# Editing a nanobody against an archaeal Mrr domain protein

The target is the restriction endonuclease type IV Mrr domain-containing protein from a Candidatus Bathyarchaeota archaeon.

Target sequence: MISKEESPETPRELEEDLRKIIADMLSIFRFQIEISKEIQGRSGIMHEVDIVAEKKDDHSPTRLLIKCKSLMEETFLRLDEVLCFWAQLFDASADRGVIVTTCKVSEPAIKFAEHHQILILTARRPTELRYKILESELFQPKMN

Starting nanobody, numbered sequentially along the chain: EVQLVESGGGLVQAGGSLRLSCVASGIDISDDVLAWYRQPPGNERDWVATIHDEETYDADSVKGRFTVSRDNAKNTLYLQMNSLEPEDTATYYCWDHDNKIWGQGTLVTVSS

In silico complex, binder last:
């Protein structure tokens, strides 16, 4: 029998919330999206990806891969997670990767992601993610 | 032709209010994702507020003080700025994400 006195949201539930929010924002910004897709890499292996987002413009298509990750309380998103995602981006020929997480991120993971232009969006609660996306460089236009 | 034109900037004392307007011509902005950005002197351009349909989002630095809105009949985006502070001094730009168009900017100077 389950008490209604309140359990914290599980990592899986938080990941689903993150996925829905960023998918909504990408769709509003006119990306074509596919959720929970397997993509064949150049190596021939299949990669599970939370979101694949593509946008064509007059010049060239843009392909984003999005990884949504939430871990148990007090756990850090480690460098290993970012390294794995980086390899996926390369094998899947993605133009850019985005990691969306409720976790704190380890210093080495931040440094590696920044160097390789992997955007990390951290939202303590999923409801904050929309603001983080809008503040980020992901949708911020550049002046010419 | 297609353009966005901001107006309403000027000099105002701290604590004062201004209302910025961004009038679109050559396009209908009713369904577009629209935003205000600002560029303080000598700094990079910062996000201020975004509106899409009935949903608005504000940067933390302006939350509770600035309100973005639109009037589709007038093809116009607005930014109501209240409780202005010297740190709000910047050139304010409107942006249409769907059409990838910037306005020319309007300068807001808040004196202490």
């Amino acid at each position: 029998m389950i008490s209604k006195e309140e359990s914290p949201e599980t990592p899986r539930e938080l990941e689903e919330d993150l996925r829905k929010i960023i998918a909504d924002m990408l769709s509003i910004f006119r990306f074509q999206i596919e959720i929970s897709k397997e993509i064949q890499g150049r190596s021939g292996i299949m990669h599970e990806v939370d979101i694949v987002a593509e946008k064509k413009d007059d010049h060239s298509p843009t392909r984003l891969l999005i990884k949504c990750k939430s871990l148990m309380e007090e756990t850090f998103l480690r460098l290993d997670e970012v390294l794995c995602f980086w390899a996926q981006l390369f094998d899947a020929s993605a133009d850019r990767g985005v990691i969306v997480t409720t976790c704190k991120v380890s210093e080495p993971a931040i440094k590696f992601a920044e160097h390789h232009q992997i955007l990390i969006l951290t939202a303590r609660r999923p409801t904050e993610l929309r603001y983080k996306i809008l503040e980020s460089e992901l949708f911020q236009p550049k002046m010419n | 032709e297609v353009q966005l034109v901001e107006s309403g900037g000027g000099l105002v004392q701290a604590g004062g209010s201004l209302r910025l307007s961004c009038v679109a011509s050559g396009i209908d902005i009713s369904d577009d994702v629209l935003a205000w950005y600002r560029q303080p002197p000598g700094n990079e351009r910062d996000w201020v507020a975004t509106i899409h349909d009935e949903e608005t989002y504000d940067a933390d630095s302006v939350k509770g003080r600035f309100t973005v809105s639109r009037d589709n009949a007038k093809n116009t985006l607005y930014l109501q700025m209240n409780s202005l502070e010297p740190e709000d001094t910047a050139t304010y730009y409107c942006w249409d994400h769907d059409n990838k168009i910037w306005g020319q900017g309007t300068l807001v100077t808040v004196s202490s």

All structures and binding effects here are computed predictions, and none has been measured.

## Step 1: Asp32→Leu + Tyr57→Phe + Asp58→Ala

Adding these edits should leave binding about the same. In the binder's CDR2, Phe57 packs against target Arg130, Tyr131 and Leu134 just as tyrosine does, suggesting the ring matters more than the hydroxyl here. Binder positions 32 and 58 only graze target Arg30 and Tyr131, respectively, before and after. The starting design remains the parent sequence, on which the next edits are made.

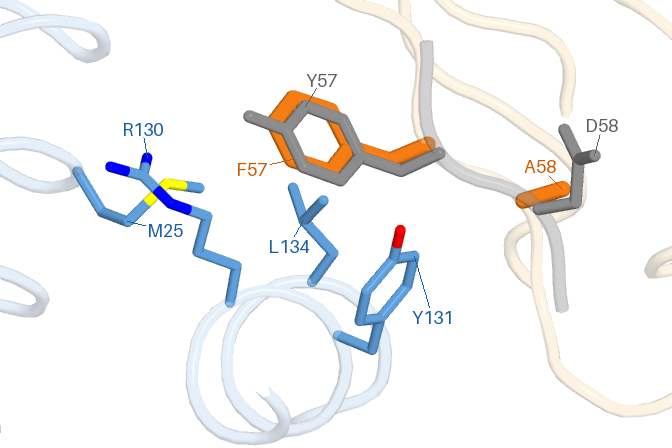
Tyr57→Phe + Asp58→Ala near target Arg130, Tyr131 and Leu134, with old side chains gray, new ones orange and target residues blue. Here and below, any dashes link polar atoms that lie close in one sampled model; only those that persist from model to model count as bonds in the text.

## Step 2: Tyr57→Phe + His97→Ala

This pair gives a much worse predicted binder, with no reliable docking position. In the parent sequence, CDR3's His97 rests on target Phe29. Since Phe57 is tolerated in step 1, losing the histidine ring is a suspect, but the pair cannot be separated.

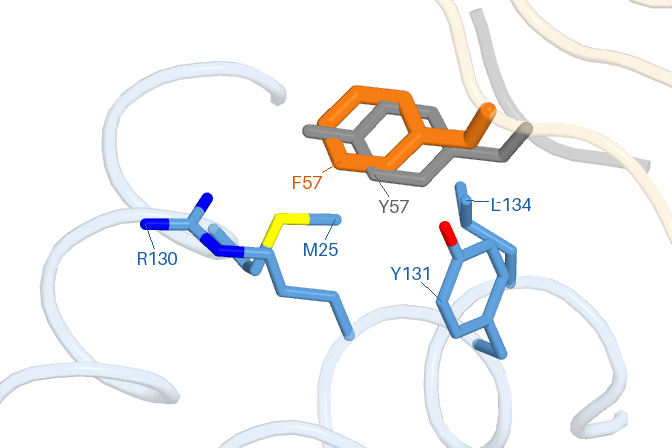
Tyr57→Phe beside target Met25, Arg130, Tyr131 and Leu134.

## Step 3: Thr50→Ser

Bearing Thr50→Ser, the binder is expected to bind far less strongly, and its placement becomes uncertain. Thr50, in CDR2, packs against target Leu134. Serine keeps the hydroxyl but lacks the methyl group, so that small piece of hydrophobic contact probably matters a lot.

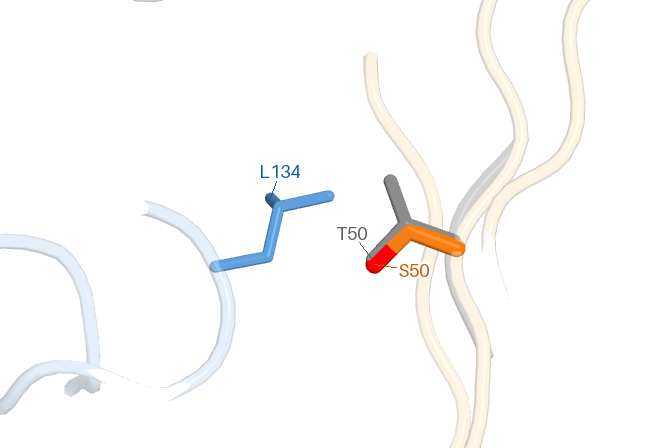
Thr50→Ser next to target Leu134.

## Step 4: Tyr57→Asp

Tyr57→Asp falls far short of the parent sequence in predicted binding, and no convincing complex forms. A negative charge might seem a good match for target Arg130, but aspartate is short and costly to bury. It likely cannot replace a ring that also covers target Tyr131 and Leu134.

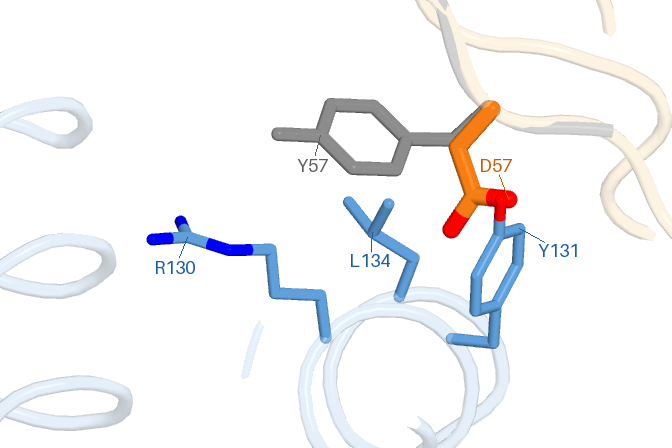
Tyr57→Asp laid onto the parent sequence's pose, with target Arg130, Tyr131 and Leu134.

## Step 5: Val33→Ile + Tyr57→Asn + Asp58→Ser

For this trio, the model gives severely impaired binding and no dependable pose. Position 57 again trades its ring for a small polar group, this time uncharged. Isoleucine also adds bulk where CDR1's Val33 meets target Ile28 and Phe29, so the blame may be shared.

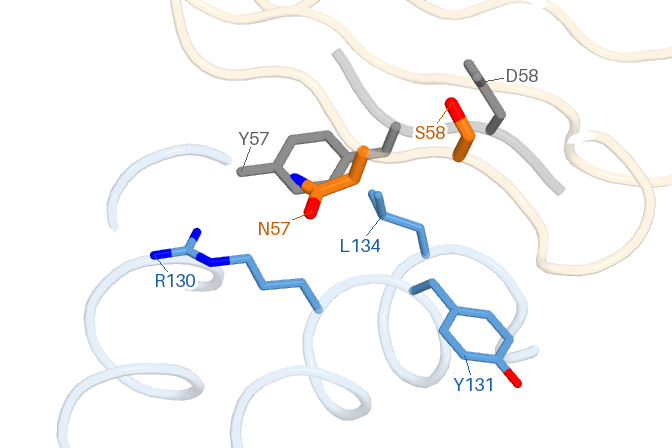
Tyr57→Asn + Asp58→Ser near target Arg130, Tyr131 and Leu134.

## Step 6: Val33→Ala + Tyr57→Arg + Asp58→Tyr

With these edits in place, predicted binding is much weaker than for the parent sequence, and docking is unresolved. Alanine offers target Ile28 and Phe29 less surface, while Arg57 would bring a positive charge near target Arg130. Either could hurt, as could the larger side chain at peripheral position 58.

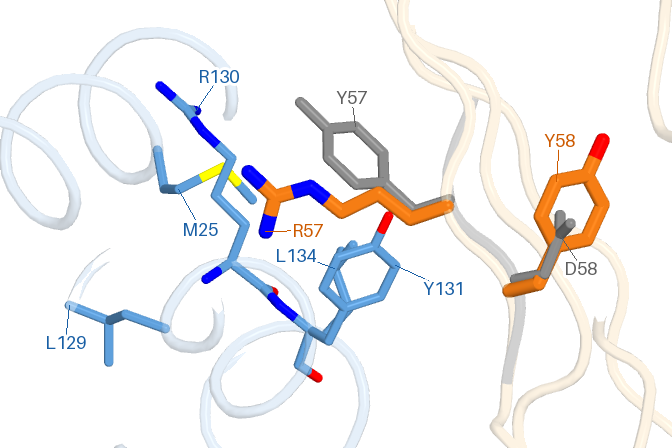
Tyr57→Arg + Asp58→Tyr laid onto the parent sequence's pose, near target Arg130, Tyr131 and Leu134.

## Step 7: Asp58→Tyr + His97→Pro + Asp98→Trp

Making these three edits should weaken binding sharply, and the binder has no trustworthy position. The set removes both the His97 ring from target Phe29 and the Asp98 salt bridge to target Arg30. Proline also restricts the backbone and may bend CDR3 out of shape.

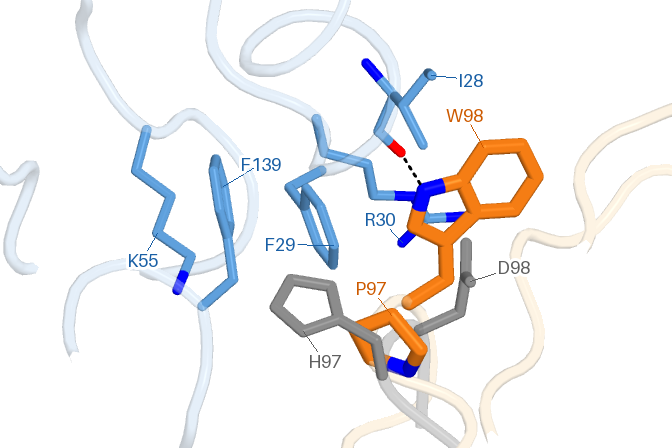
Asp98→Trp + His97→Pro near target Ile28, Phe29 and Arg30.

## Step 8: His52→Tyr + His97→Ala + Asp98→Trp

This combination brings essentially no change in predicted binding. Binder Tyr52 keeps the histidine's contact with target Ile28, and Ala97 still reaches target Phe29. Trp98 gives up the salt bridge but lies against target Arg30 and hydrogen-bonds to the backbone of target Ile28, which may compensate.

So neither Ala97 nor Trp98 is always damaging, and the accompanying edits seem to matter. The parent sequence stays.

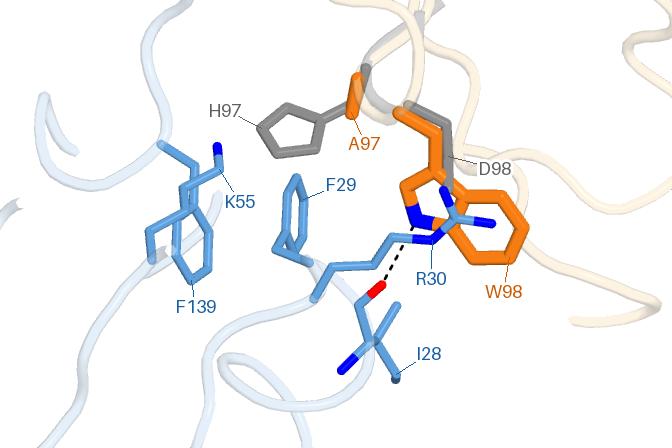
Asp98→Trp + His97→Ala near target Ile28, Phe29 and Arg30.

## Step 9: Asp31→Arg + Tyr57→Trp + His97→Tyr

Carrying these edits, the binder is predicted to bind more strongly. Arg31 retains a backbone hydrogen bond with target Arg30, and Trp57 covers the same target residues as tyrosine.

The new contacts come from Tyr97, which extends beyond target Phe29 to Phe139 and Pro141 and hydrogen-bonds to the Phe139 backbone. A longer aromatic side chain suits this cluster of rings and is the likeliest contributor, though it is not tested alone. All three edits enter the parent sequence.

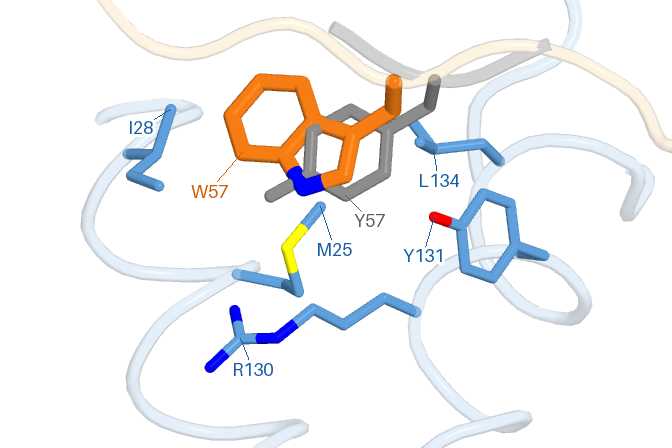
Tyr57→Trp beside target Ile28, Arg130, Tyr131 and Leu134.

## Step 10: Val33→Leu + Trp57→Met

Against the new parent sequence, this pair is predicted to do far worse, with no settled binding position. Methionine is hydrophobic but lacks a flat face for target Arg130, Tyr131 and Leu134. Leucine may also fit poorly against target Ile28 and Phe29, so the cause is ambiguous.

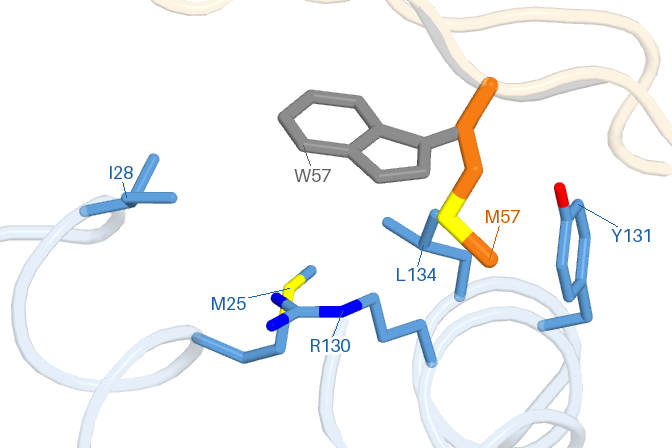
Trp57→Met laid onto the parent sequence's pose, near target Arg130, Tyr131 and Leu134.

## Step 11: Arg31→Asn

The model reports practically unaltered binding for Arg31→Asn. The hydrogen bond with target Arg30 survives, as it does with aspartate and arginine, which fits a backbone contact indifferent to side-chain charge. Binder Trp102 picks up a contact with target Met143 without apparent benefit. Arg31 stays.

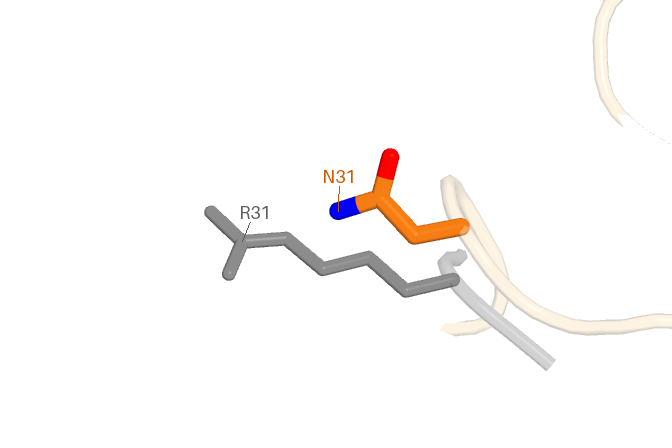
Arg31→Asn, with no target residue close enough to be drawn.

## Step 12: Val33→Ala + Asp58→Asn + Asp98→Glu

With this set in place, binding is expected to be far weaker, and the model cannot place the binder reliably. Glutamate keeps the charge that pairs with target Arg30, but its extra length may spoil the geometry. Alanine again thins the packing on target Ile28 and Phe29, while position 58 has little contact to lose.

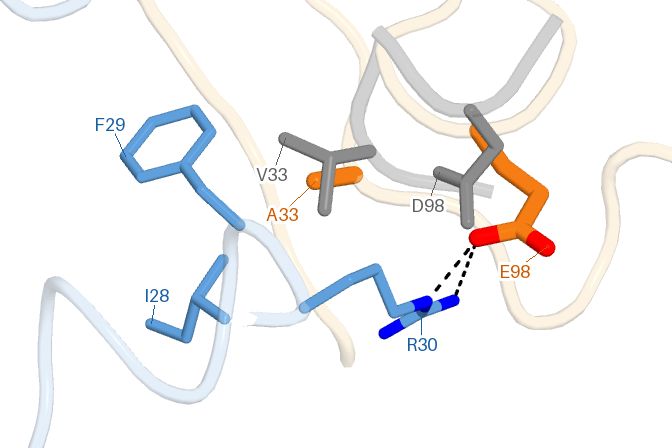
Val33→Ala + Asp98→Glu near target Ile28, Phe29 and Arg30.

## Step 13: Trp95→Thr

Introducing Trp95→Thr should tighten binding. The CDR3 tryptophan packs against target Pro141, which threonine only brushes, and binder Tyr97 loses its hydrogen bond to target Phe139.

The gains are in the binder's framework: Tyr37 now meets target Gln140, while Trp102 packs against target Met143 and hydrogen-bonds to the Pro141 backbone. Removing bulk plausibly lets this target loop settle closer. Thr95 is carried forward.

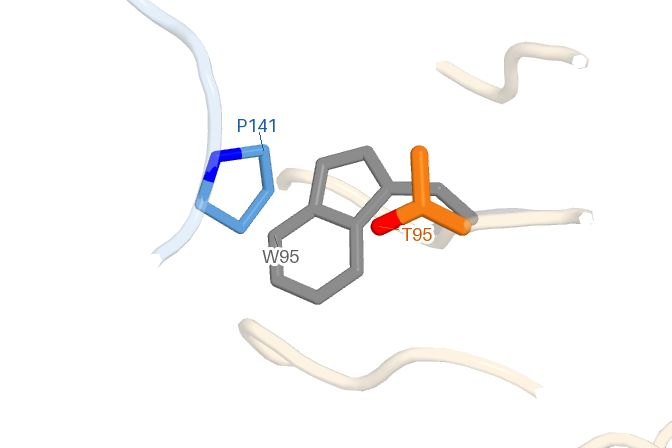
Trp95→Thr beside target Pro141.

## Step 14: Val33→Pro + Trp57→Tyr

These two edits make a better predicted binder. Pro33 keeps target Ile28 and Phe29, and the restored Tyr57 keeps target Arg130, Tyr131 and Leu134. Elsewhere, binder Asp98 adds packing against target Arg30, while binder Lys100 approaches the like-charged target Lys55.

The contacts do not clearly explain the gain, although proline may steady CDR1 while remaining compact and nonpolar. Both edits join the parent sequence.

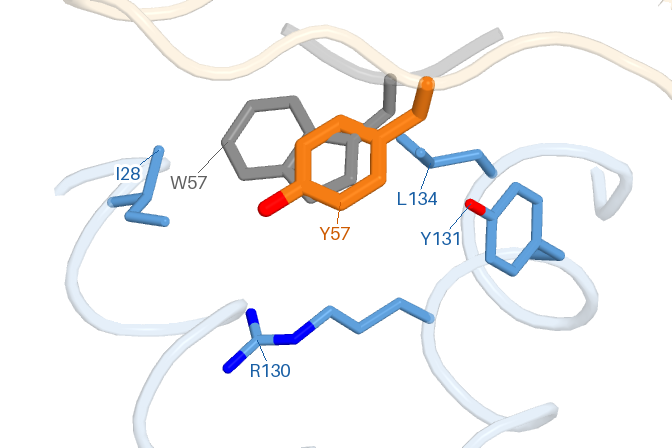
Trp57→Tyr beside target Ile28, Arg130, Tyr131 and Leu134.

## Step 15: Asp96→Val

With valine replacing Asp96, the binder is predicted to bind far less strongly. The aspartate only skims target Pro141, and valine makes no consistent contact. Neighboring Tyr97 also loses Pro141.

A new salt bridge from binder Asp32 to target Arg30 and the separation of binder Lys100 from target Lys55 do not make up the loss. Asp96 may therefore matter indirectly, by shaping CDR3.

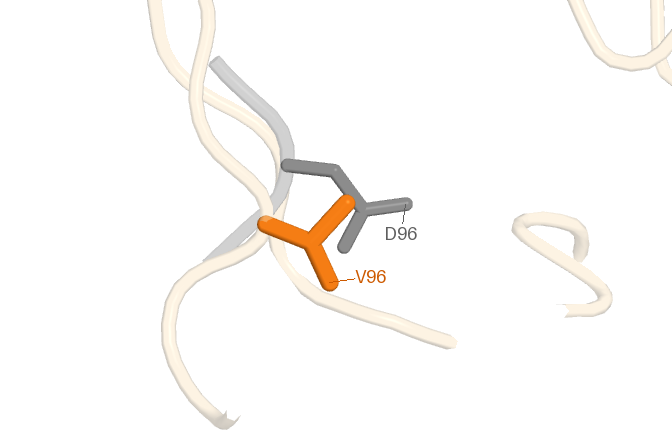
Asp96→Val, with no target residue close enough to be drawn.

## Step 16: Pro33→Val + Tyr57→Phe

This pair underperforms the parent sequence in predicted binding. Val33 still touches target Ile28 and Phe29, but Phe57 holds only target Arg130 and Leu134, losing Tyr131. Phenylalanine keeps that contact in step 1, so the missing hydroxyl is not a sufficient explanation, and losing the proline may contribute.

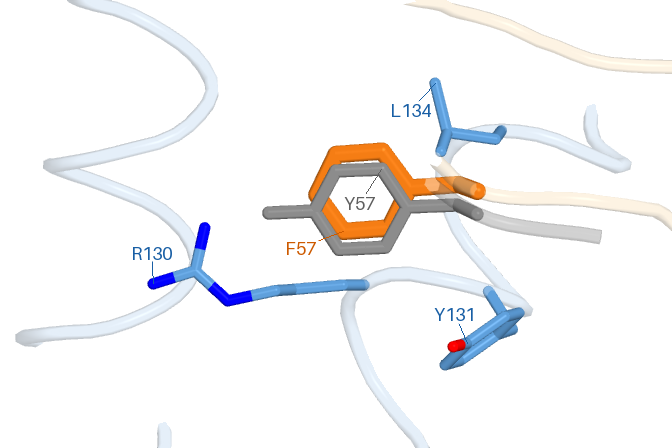
Tyr57→Phe beside target Arg130, Tyr131 and Leu134.

## Step 17: Asp96→Leu + Tyr97→Phe + Asp98→Arg

For these CDR3 edits, modelled binding is greatly impaired and no clear pose emerges. Arg98 would face target Arg30 with a like charge instead of a salt bridge, and Leu96 echoes the hydrophobic swap of step 15. Phe97 retains a ring and looks the mildest edit, but its effect is not isolated.

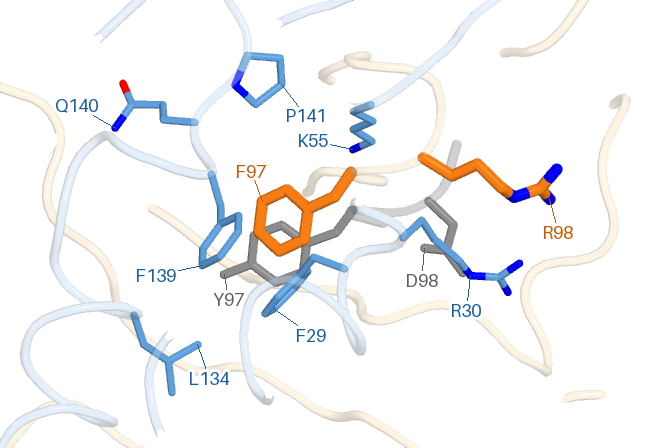
Tyr97→Phe + Asp98→Arg near target Phe29, Arg30, Phe139 and Pro141.

## Step 18: Asp32→Glu + Asp58→Glu + Tyr97→Met

With these edits in place, predicted binding is much weaker than for the parent sequence, and the binder's orientation is uncertain. Both glutamates preserve charge at positions with little target contact. That points tentatively to Met97, whose flexible chain may not replace a ring against target Phe29, Phe139 and Pro141.

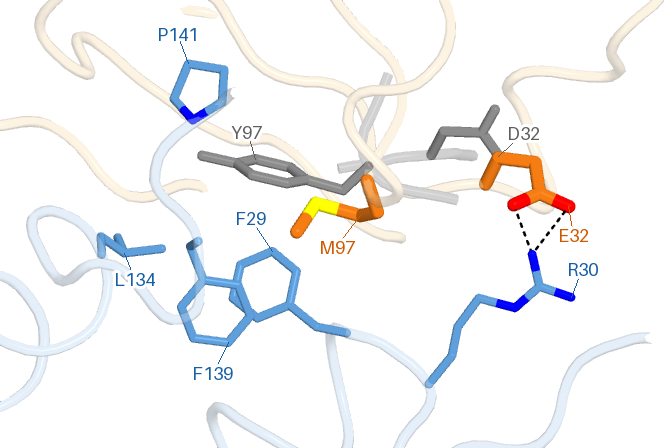
Tyr97→Met + Asp32→Glu near target Phe29, Arg30, Phe139 and Pro141.

## The resulting design

The best design comes from step 14 and differs from the start by Asp31→Arg + Val33→Pro + Trp95→Thr + His97→Tyr. Its predicted binding is far better than the starting nanobody's, and its interface is modelled with confidence.

Final sequence: EVQLVESGGGLVQAGGSLRLSCVASGIDISRDPLAWYRQPPGNERDWVATIHDEETYDADSVKGRFTVSRDNAKNTLYLQMNSLEPEDTATYYCTDYDNKIWGQGTLVTVSS

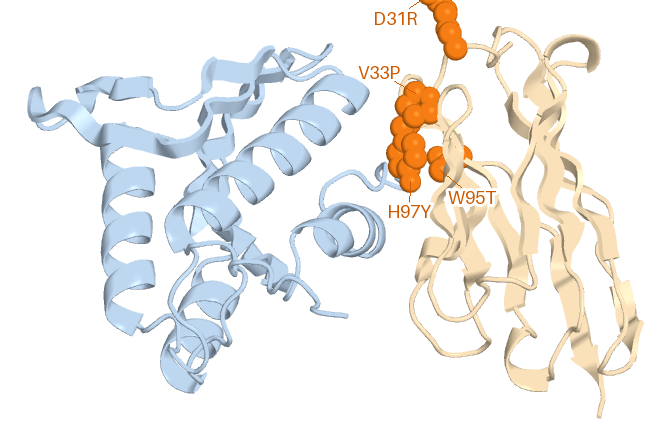
The final complex, with the target pale blue, the binder pale orange and side chains that differ from the start as orange spheres.

## What this target wants from a binder

On the target helix carrying Arg130, Tyr131 and Leu134, the predictions favor an aromatic ring at binder position 57, with tyrosine in the best design. Every variant without a ring there fares badly, though only aspartate is tested alone. Keep binder Thr50 against target Leu134, where even serine is costly, with framework Trp47 packing alongside.

Around target Ile28 and Phe29, they favor compact Pro33 and a ring at binder position 52. Binder Tyr97 links target Phe29 to Phe139 and Pro141. Asp98 suits target Arg30, although tryptophan is tolerated in one combination. Binder Lys100 forms a salt bridge with target Asp57 despite lying near target Lys55.

At the target loop from Gln140 to Met143, they favor a small residue such as threonine at binder position 95, apparently leaving room for framework Tyr37, Arg45 and Trp102. Binder position 31 appears permissive.

The predictions argue against hydrophobic replacements for binder Asp96, despite its minimal contact. On the weaker evidence of combined edits, they also disfavor alanine, leucine or isoleucine at position 33, proline or methionine at 97, and a positive charge at 98.